The surface this nanobody covers is part helix and part loop: a helical patch rich in alanine, with an arginine, an aspartate and a tryptophan, bordered by loops that include a stretch near the N-terminus. It belongs to an Rv2525c-like glycoside hydrolase-like domain-containing protein from Gemmatimonadota, and the sequence may be just one domain of that protein.

Target sequence: MSPDPASTTGAADTTFTAVTSLPGTVEAAPAGVRGFDVDTPLTAAAAQAFRDRGYHFCVRYVGRTAMNPARDLSHREARTILDAGLALMIVQHVLNPGWLPSRALGAEYGANAARFTWQIGVPTGVSVWCDLEGVSDDATAFDVIQYCNAWHHAVRDAGYAPGLYVGDSPGLGATQLYRDLAFRHYWGAYNVNADQEPLPRGWQLKQRVGTSGTVAGITTETYDDDVTRVDMLGGRPFWLTSSLLG

Starting nanobody: QVQLVESGGGSVQAGGSLRLSCAASGNTSSIKTMGWFRQGPGKEREGVASISLKLGMIYYTDSVKGRFTISQDNAKNTIYLQMNSLKPEDTAMYFCAGGRKPPTHEIRESDYDYWGRGTQVTVSS

Modelled complex:
């Protein structure tokens, strides 16, 4: 996942833009579907190039304290993604490695993940992913658990489906990730060891390989290759789609 | 039992402003979303604005965007509707509603469980 170490703070008064809903249907994702996650905006050409290469969904980013227009999902980009035939899910940026979780940060960042997702026009029910990685060695498991559960509850209470991306150095072991957290949706990074899988549930989304490169001559995108799964308890992630797959 | 009581209605000339209030009382802990509906003469009741109580997530019907503002005072279990640039078409009985479901990007009557008695807004040309 791509950390965003700083949120942009605007000094100028930004007038409220009334929310316009995105078109489409919220549904449980079929298993075995190829997709990607990327931390820079997609053009229509890039979205089409991914679609042409057999990608069927995209996970796009929202901020922690503010949205960054140069990197984070907008309503217009979401329309572009959906118009290209890609389904959509949401992930929130994580802090730089060495960060310290707390309940207060979890509550704040979870509330903001929900608010930003709402303001983009994403319907409730869509999966919104918490990025848990790079936690400081000085963090206690208690503080990590409190962060994750506060984040989870804020997103759930807004009507979205909270999920947890488990990356390197998540600050919890696999047993804690399953037993001590409220999450029922897990996404595994390409580089997590098998002993970090939160059994008996396991992954609903998995990064296959960390990828850096181009798609069909579009040279500046870096992305991670993903596949959907049904977890061992029958759980699936939820995405927004404006078209039927196939 | 939940009670919703609207106030602030009245008569105003086109271009004017009014502020509606809705106070919620009783067992309100189950309410996740509150909103305003209106019913004009000879029309079906329609959604106007909604707000999620925990996160302040707001949605407006198209005809009021930029003119109406919904807000809340959580300490008083009260929501407000500031109505500016009023038009004769805004003439209606305005109803406060509360629902146990999270908000959506729609304001559908069937999503709301509790209703006030309404307050009349009349905008003359």
């Amino acid at each position: 996942m791509s950390p965003d170490p700083a949120s942009t703070t605007g000094a100028a008064d930004t007038t409220f833009t009334a929310v316009t809903s995105l078109p489409g249907t919220v549904e449980a994702a079929p298993a075995g579907v190829r997709g990607f996650d990327v931390d820079t905006p997609l053009t229509a050409a890039a979205a089409q190039a991914f679609r042409d290469r057999g990608y069927h969904f995209c996970v796009r980013y929202v901020g922690r304290t503010a949205m960054n227009p140069a990197r984070d999902l907008s309503h217009r980009e979401a329309r572009t993604i959906l118009d290209a035939g890609l389904a959509l899910m949401i992930v929130q940026h994580v802090l730089n490695p060495g960060w310290l979780p707390s309940r207060a940060l979890g509550a704040e960042y979870g509330a903001n993940a929900a608010r930003f997702t709402w303001q983009i026009g994403v319907p409730t029910g869509v999966s919104v992913w918490c990025d848990l990685e790079g936690v400081s060695d000085d963090a206690t498991a208690f503080d990590v658990i409190q962060y994750c559960n506060a984040w989870h509850h804020a997103v759930r209470d807004a009507g979205y489906a909270p999920g947890l991306y488990v990356g390197d150095s998540p600050g919890l072991g696999a047993t804690q990730l399953y037993r001590d957290l409220a999450f029922r949706h897990y996404w595994g990074a390409y580089n997590v060891n098998a002993d970090q899988e939160p059994l008996p549930r396991g992954w609903q989304l998995k990064q296959r390989v960390g990828t850096s490169g181009t798609v069909a001559g579009i040279t500046t995108e870096t992305y991670d290759d993903d596949v959907t799964r049904v977890d061992m308890l029958g759980g699936r992630p939820f995405w927004l789609t404006s078209s039927l797959l196939g | 039992q939940v009670q919703l009581v609207e106030s602030g209605g009245g008569s105003v000339q086109a271009g004017g402003s009014l502020r509606l209030s809705c106070a919620a009382s009783g067992n309100t802990s189950s309410i996740k979303t509150m909103g305003w509906f209106r019913q004009g003469p000879g029309k079906e009741r329609e959604g106007v604005a909604s707000i999620s109580l925990k996160l302040g997530m707001i949605y407006y019907t198209d005809s009021v965007k930029g003119r109406f503002t919904i807000s809340q005072d959580n300490a008083k279990n009260t929501i407000y509707l500031q109505m500016n640039s009023l038009k004769p078409e805004d003439t209606a009985m305005y109803f406060c509603a509360g629902g146990r479901k999270p908000p959506t990007h729609e304001i559908r009557e069937s999503d709301y469980d509790y209703w006030g008695r309404g307050t009349q807004v009349t905008v003359s040309s």

Residues are numbered sequentially along each chain, not by an antibody scheme. All structures and changes in binding here come from computation, not experiment.

At the start, the binder's CDR2 lies against the helices. Its Lys54 forms a salt bridge with target Asp157, while its Leu55 and Met57 cover alanines. Target Trp118 is surrounded by binder Met57, Tyr59, Pro103 and His105, the last two from CDR3. Each design makes one mutation in the parent, the best design so far.

## Tyrosine at 105

What happens if we change the binder's histidine 105 to tyrosine, in CDR3?

Prediction: Affinity decreases sharply in the model. His105 rests against target Ser21, Trp118 and Gly121 and forms a hydrogen bond with the Trp118 backbone. With tyrosine, no reliable placement of the binder emerges, so there are no new contacts to inspect. The longer side chain may not fit, and it lacks histidine's ring nitrogens for hydrogen bonding. We keep the parent.

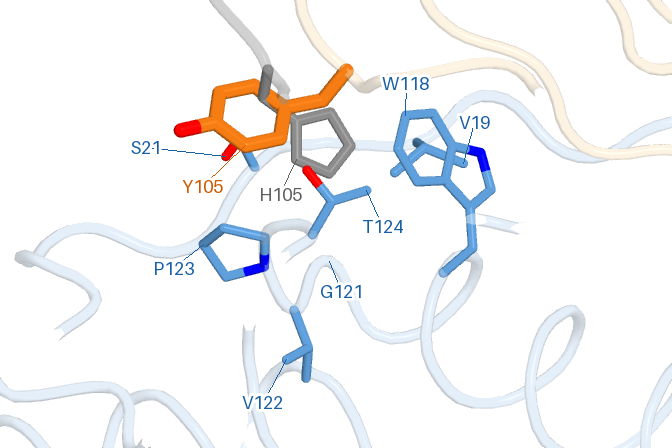
Histidine 105 to tyrosine, with the old side chain gray, the new one orange, and target residues including Ser21, Trp118 and Gly121 blue. Dashes in these pictures mark polar contacts in a single prediction; the text goes by what most predictions agree on, which may be fewer bonds.

## Threonine at 58

Turning to CDR2, what does isoleucine 58 to threonine do?

Prediction: The computed affinity increases. Both residues make a backbone hydrogen bond to target Trp118, so the contacts do not explain the gain. Threonine keeps isoleucine's branch at the beta carbon, which favors an extended backbone, but is smaller and more polar, and that may suit this spot. The Thr58 design becomes the parent.

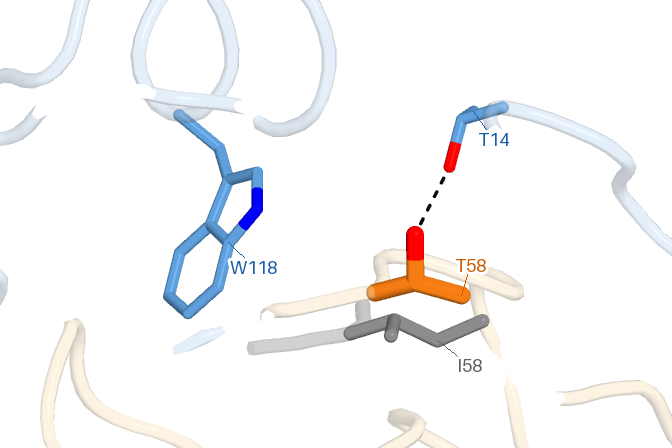
Isoleucine 58 to threonine, with target Thr14 and Trp118.

## Serine at 58

How does the binder respond to threonine 58 to serine?

Prediction: This mutation decreases predicted affinity. The backbone hydrogen bond to target Trp118 remains, so again the contacts are silent. Serine retains the hydroxyl but loses the methyl branch, which suggests that shape matters here as well as polarity. Thr58 stays.

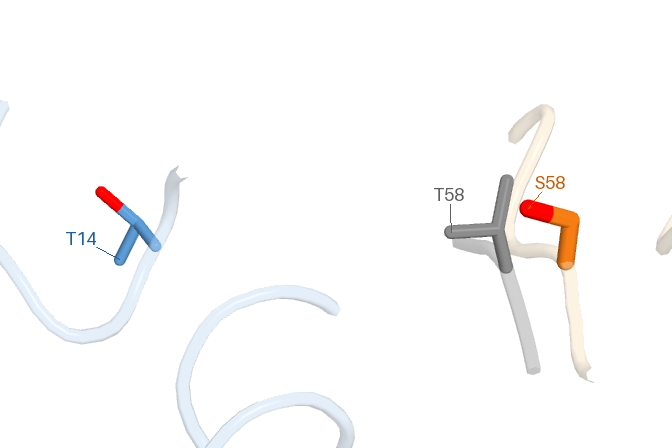
Threonine 58 to serine, with target Thr14.

## Phenylalanine at 55

Still in CDR2, what should we expect from leucine 55 to phenylalanine?

Prediction: We get an increase in modelled affinity. Leucine touches target Ala111 and Ala158 and makes a backbone hydrogen bond to Arg115. Phenylalanine keeps all of this and also reaches Ala154 and Asp157, although binder Met57 gives up its contact with Ala158.

Alanines have such short side chains that a helical face built from them leaves room for a broad, flat ring. Wider coverage of that nonpolar face is the likely benefit. The parent now carries Phe55 and Thr58.

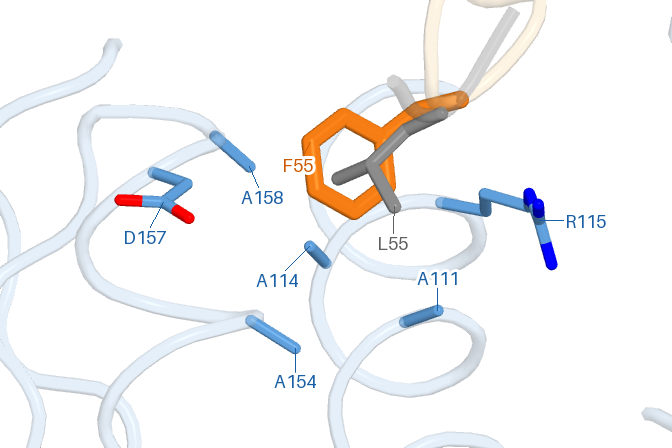
Leucine 55 to phenylalanine, with target Ala111, Arg115, Ala154, Asp157 and Ala158.

## Glycine at 58

What follows from threonine 58 to glycine, which removes the side chain?

Prediction: A large decrease in affinity is expected. Threonine's backbone bonds to target Trp118, whereas the glycine design yields no trustworthy complex. Glycine has the backbone atoms for that bond, but its flexibility may leave them poorly positioned. A side chain can matter even when the backbone makes the contact, and we retain Thr58.

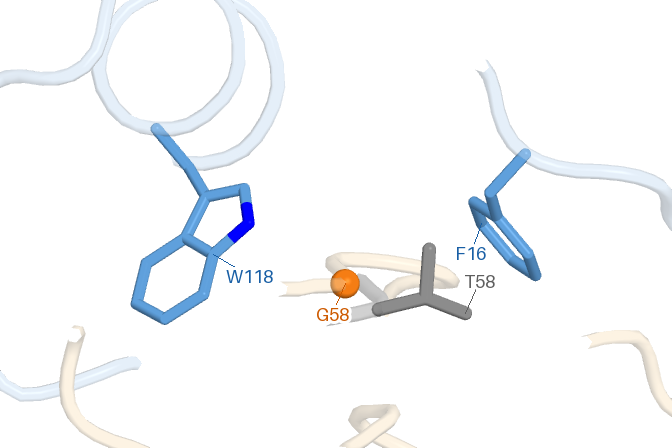
Threonine 58 to glycine, with target Phe16 and Trp118.

## Valine at 55

What is the effect of phenylalanine 55 to valine, a smaller hydrophobic residue?

Prediction: Modelled affinity decreases steeply. Valine still touches target Ala111 and Ala158, but loses Ala154, Asp157 and the backbone hydrogen bond to Arg115. Other binder residues pick up packing, Lys54 on Asp157, Met57 on Ala158 and Tyr59 on Trp118, without making up the difference. Valine seems too short to span the patch, and Phe55 remains.

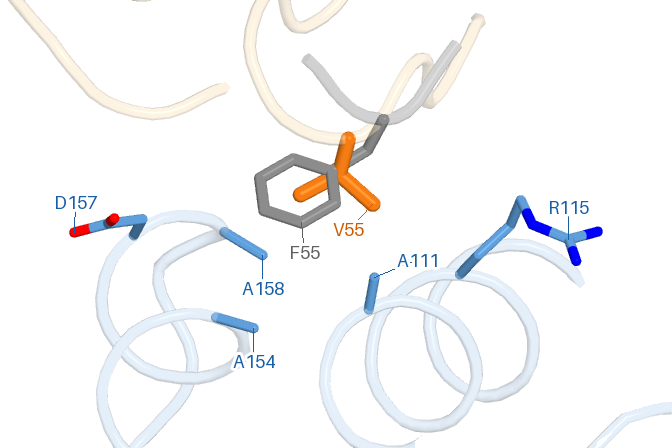
Phenylalanine 55 to valine, with target Ala111, Arg115, Ala154, Asp157 and Ala158.

## Tyrosine at 55

And if we add a hydroxyl, changing phenylalanine 55 to tyrosine?

Prediction: The calculation gives a decrease in affinity. Tyrosine preserves phenylalanine's contacts and adds a hydrogen bond to the backbone of target Ala154, while binder Met57 regains Ala158. The contacts alone would suggest a gain. One possible explanation is that the hydroxyl pays more to leave water than the new bond returns. The parent is unchanged.

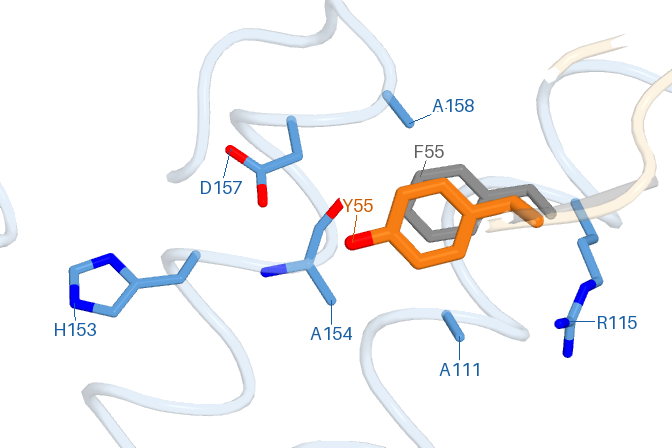
Phenylalanine 55 to tyrosine, with target Ala111, Arg115, Ala154, Asp157 and Ala158.

## Phenylalanine at 104

Back in CDR3, how does threonine 104 to phenylalanine fare?

Prediction: Affinity is predicted to decrease greatly. Threonine only grazes target Trp118 and Thr124, and phenylalanine grazes just Thr124. The whole binder moves: its Phe55 loses the backbone hydrogen bond to Arg115, its Met57 leaves Arg115, and its Tyr59 leaves Val19. New packing of binder Met57 and Pro103 on Ala158, and of Tyr59 on Trp118, does not compensate. The bulky ring apparently disturbs how the binder sits, so we stay with Thr104.

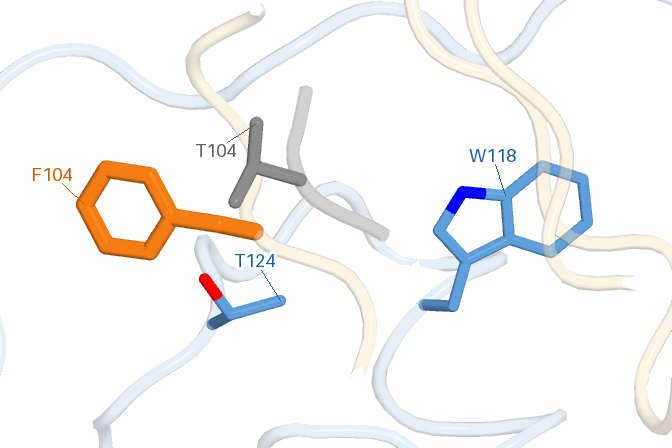
Threonine 104 to phenylalanine, with target Trp118 and Thr124.

## Valine at 104

What about threonine 104 to valine?

Prediction: Computed affinity is essentially unchanged. Valine brushes target Trp118 and Thr124 just as threonine does. The two are nearly the same shape, with a methyl replacing the hydroxyl, so size appears to matter more than polarity here. With nothing gained, the parent keeps threonine.

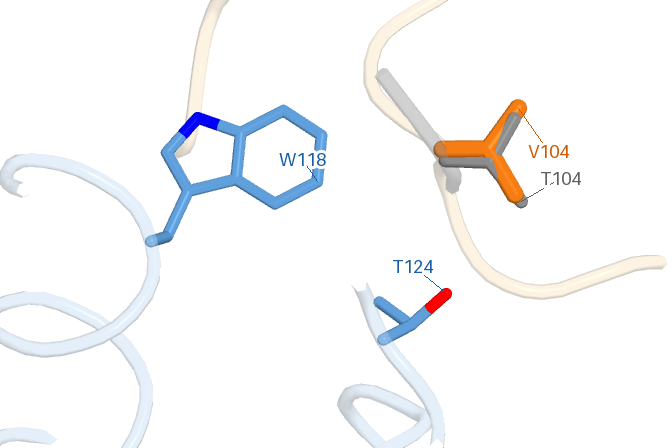
Threonine 104 to valine, with target Trp118 and Thr124.

## Arginine at 59

What comes of tyrosine 59 to arginine, in CDR2?

Prediction: Here predicted affinity decreases by a wide margin. The parent's Tyr59 lies against target Val19, but with arginine the binding arrangement is too uncertain to describe. A flexible, charged side chain is plausibly a poor substitute for an aromatic ring beside a nonpolar valine. Tyr59 is retained.

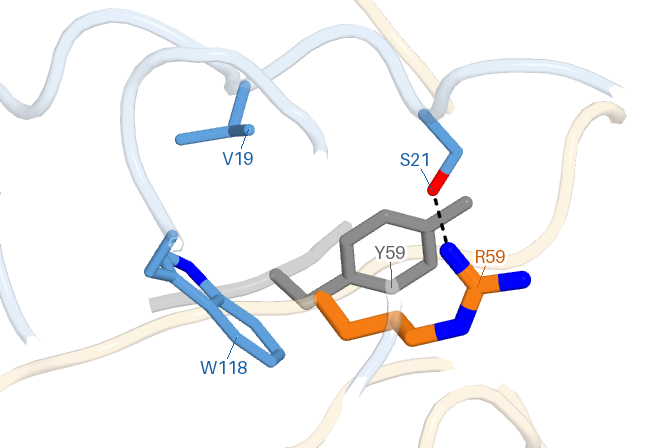
Tyrosine 59 to arginine, with target Val19, Ser21 and Trp118.

## Methionine at 55

Where does phenylalanine 55 to methionine take us?

Prediction: The result is a large decrease in computed affinity. Methionine holds on to target Ala111 and Ala158, but not Ala154, Asp157 or the backbone hydrogen bond to Arg115. The binder shifts, and its Met57 picks up Ala158. Methionine is long and hydrophobic, yet its thin, flexible chain probably cannot cover the patch as a ring does. We keep Phe55.

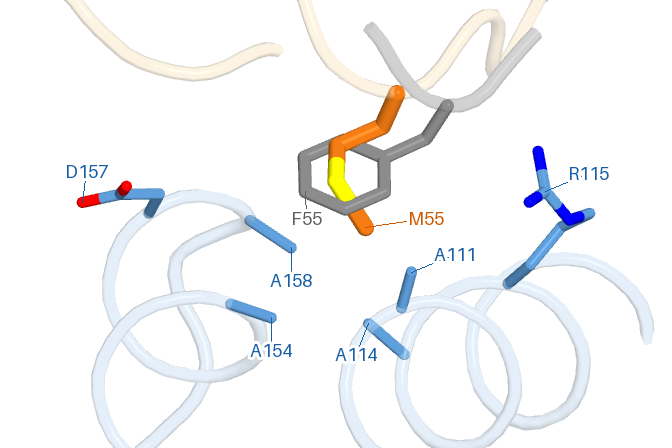
Phenylalanine 55 to methionine, with target Ala111, Arg115, Ala154, Asp157 and Ala158.

## Alanine at 55

How does the model treat phenylalanine 55 to alanine?

Prediction: Expected affinity decreases markedly. Of the ring's contacts, only target Ala158 remains, and the backbone hydrogen bond to Arg115 is gone. The binder settles differently, with its Lys54 packing on Asp157, Met57 on Ala158 and Tyr59 on Trp118. As with valine, these neighbors seem unable to replace the ring. The parent stands.

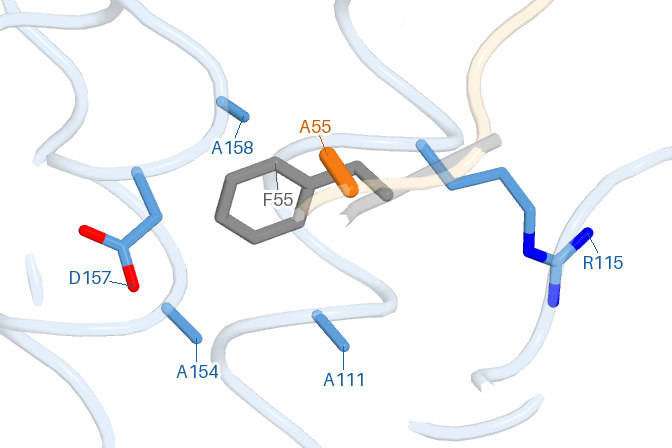
Phenylalanine 55 to alanine, with target Ala111, Arg115, Ala154, Asp157 and Ala158.

## Arginine at 105

In CDR3, what does histidine 105 to arginine bring?

Prediction: The model shows a severe decrease in affinity. In this parent, His105 nestles among target Val19, Ser21, Trp118 and Gly121 and bonds to the Trp118 backbone. Arginine, like tyrosine, leaves no dependable model of the complex. It can donate hydrogen bonds, so that ability alone seems insufficient, and histidine's compact shape may be what fits. His105 stays.

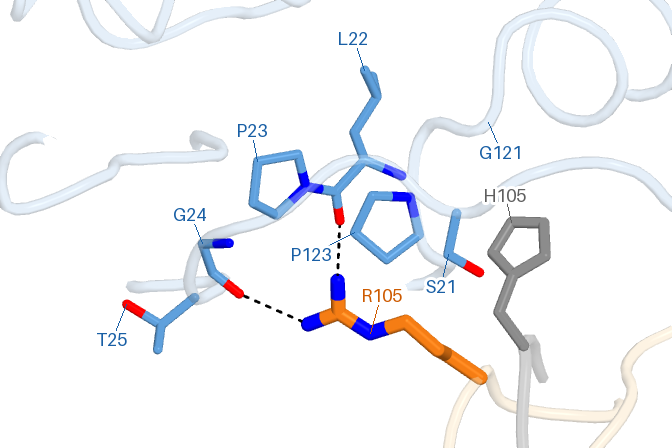
Histidine 105 to arginine, with target Ser21, Gly121 and Pro123.

## Valine at 56

What happens with glycine 56 to valine, in CDR2?

Prediction: Affinity decreases strongly in the calculation. Glycine makes only glancing contact with target Phe16, and valine does the same with Arg115. Next door, binder Phe55 loses its backbone hydrogen bond to Arg115, although Met57 gains Ala158 and Tyr59 gains Trp118. Glycine may allow a loop shape that branched valine resists. We keep Gly56.

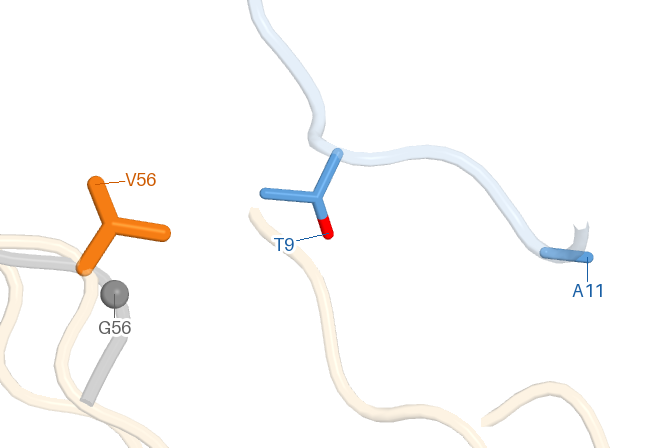
Glycine 56 to valine, with target Thr9 and Ala11.

## What this target wants

The best design combines isoleucine 58 to threonine with leucine 55 to phenylalanine. Its predicted affinity is much higher than that of the starting nanobody, and its interface is modelled with confidence.

Final nanobody: QVQLVESGGGSVQAGGSLRLSCAASGNTSSIKTMGWFRQGPGKEREGVASISLKFGMTYYTDSVKGRFTISQDNAKNTIYLQMNSLKPEDTAMYFCAGGRKPPTHEIRESDYDYWGRGTQVTVSS

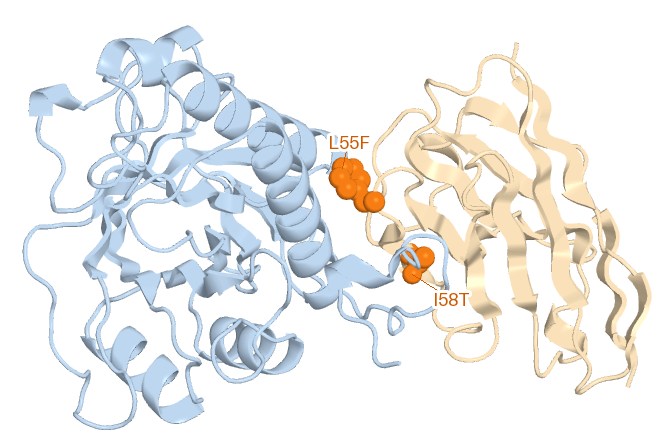
The final complex, with the target pale blue, the binder pale orange, and the changed side chains Phe55 and Thr58 as orange spheres.

The predictions favor a flat, nonpolar ring at binder position 55, spread over target Ala111, Ala154, Asp157 and Ala158. They favor small, branched threonine at 58, compact histidine at 105 against the Trp118 backbone, and aromatic tyrosine at 59 against Val19.

Other binder residues complete the modelled interface, though none is tested by mutation: Lys54 pairs with target Asp157, Met57 lies on Arg115 and Trp118, Pro102 and Pro103 meet Gly159 and Trp118 respectively, and framework Tyr60 and Lys65 touch Ala18, with Lys65 also bonding to the Val19 backbone.

The predictions argue against smaller, more flexible or hydroxyl-bearing replacements for Phe55, trimming Thr58, arginine at 59, and longer side chains at 105. They also favor glycine at 56 and a small residue at 104, where added bulk costs the backbone hydrogen bond between binder Phe55 and target Arg115.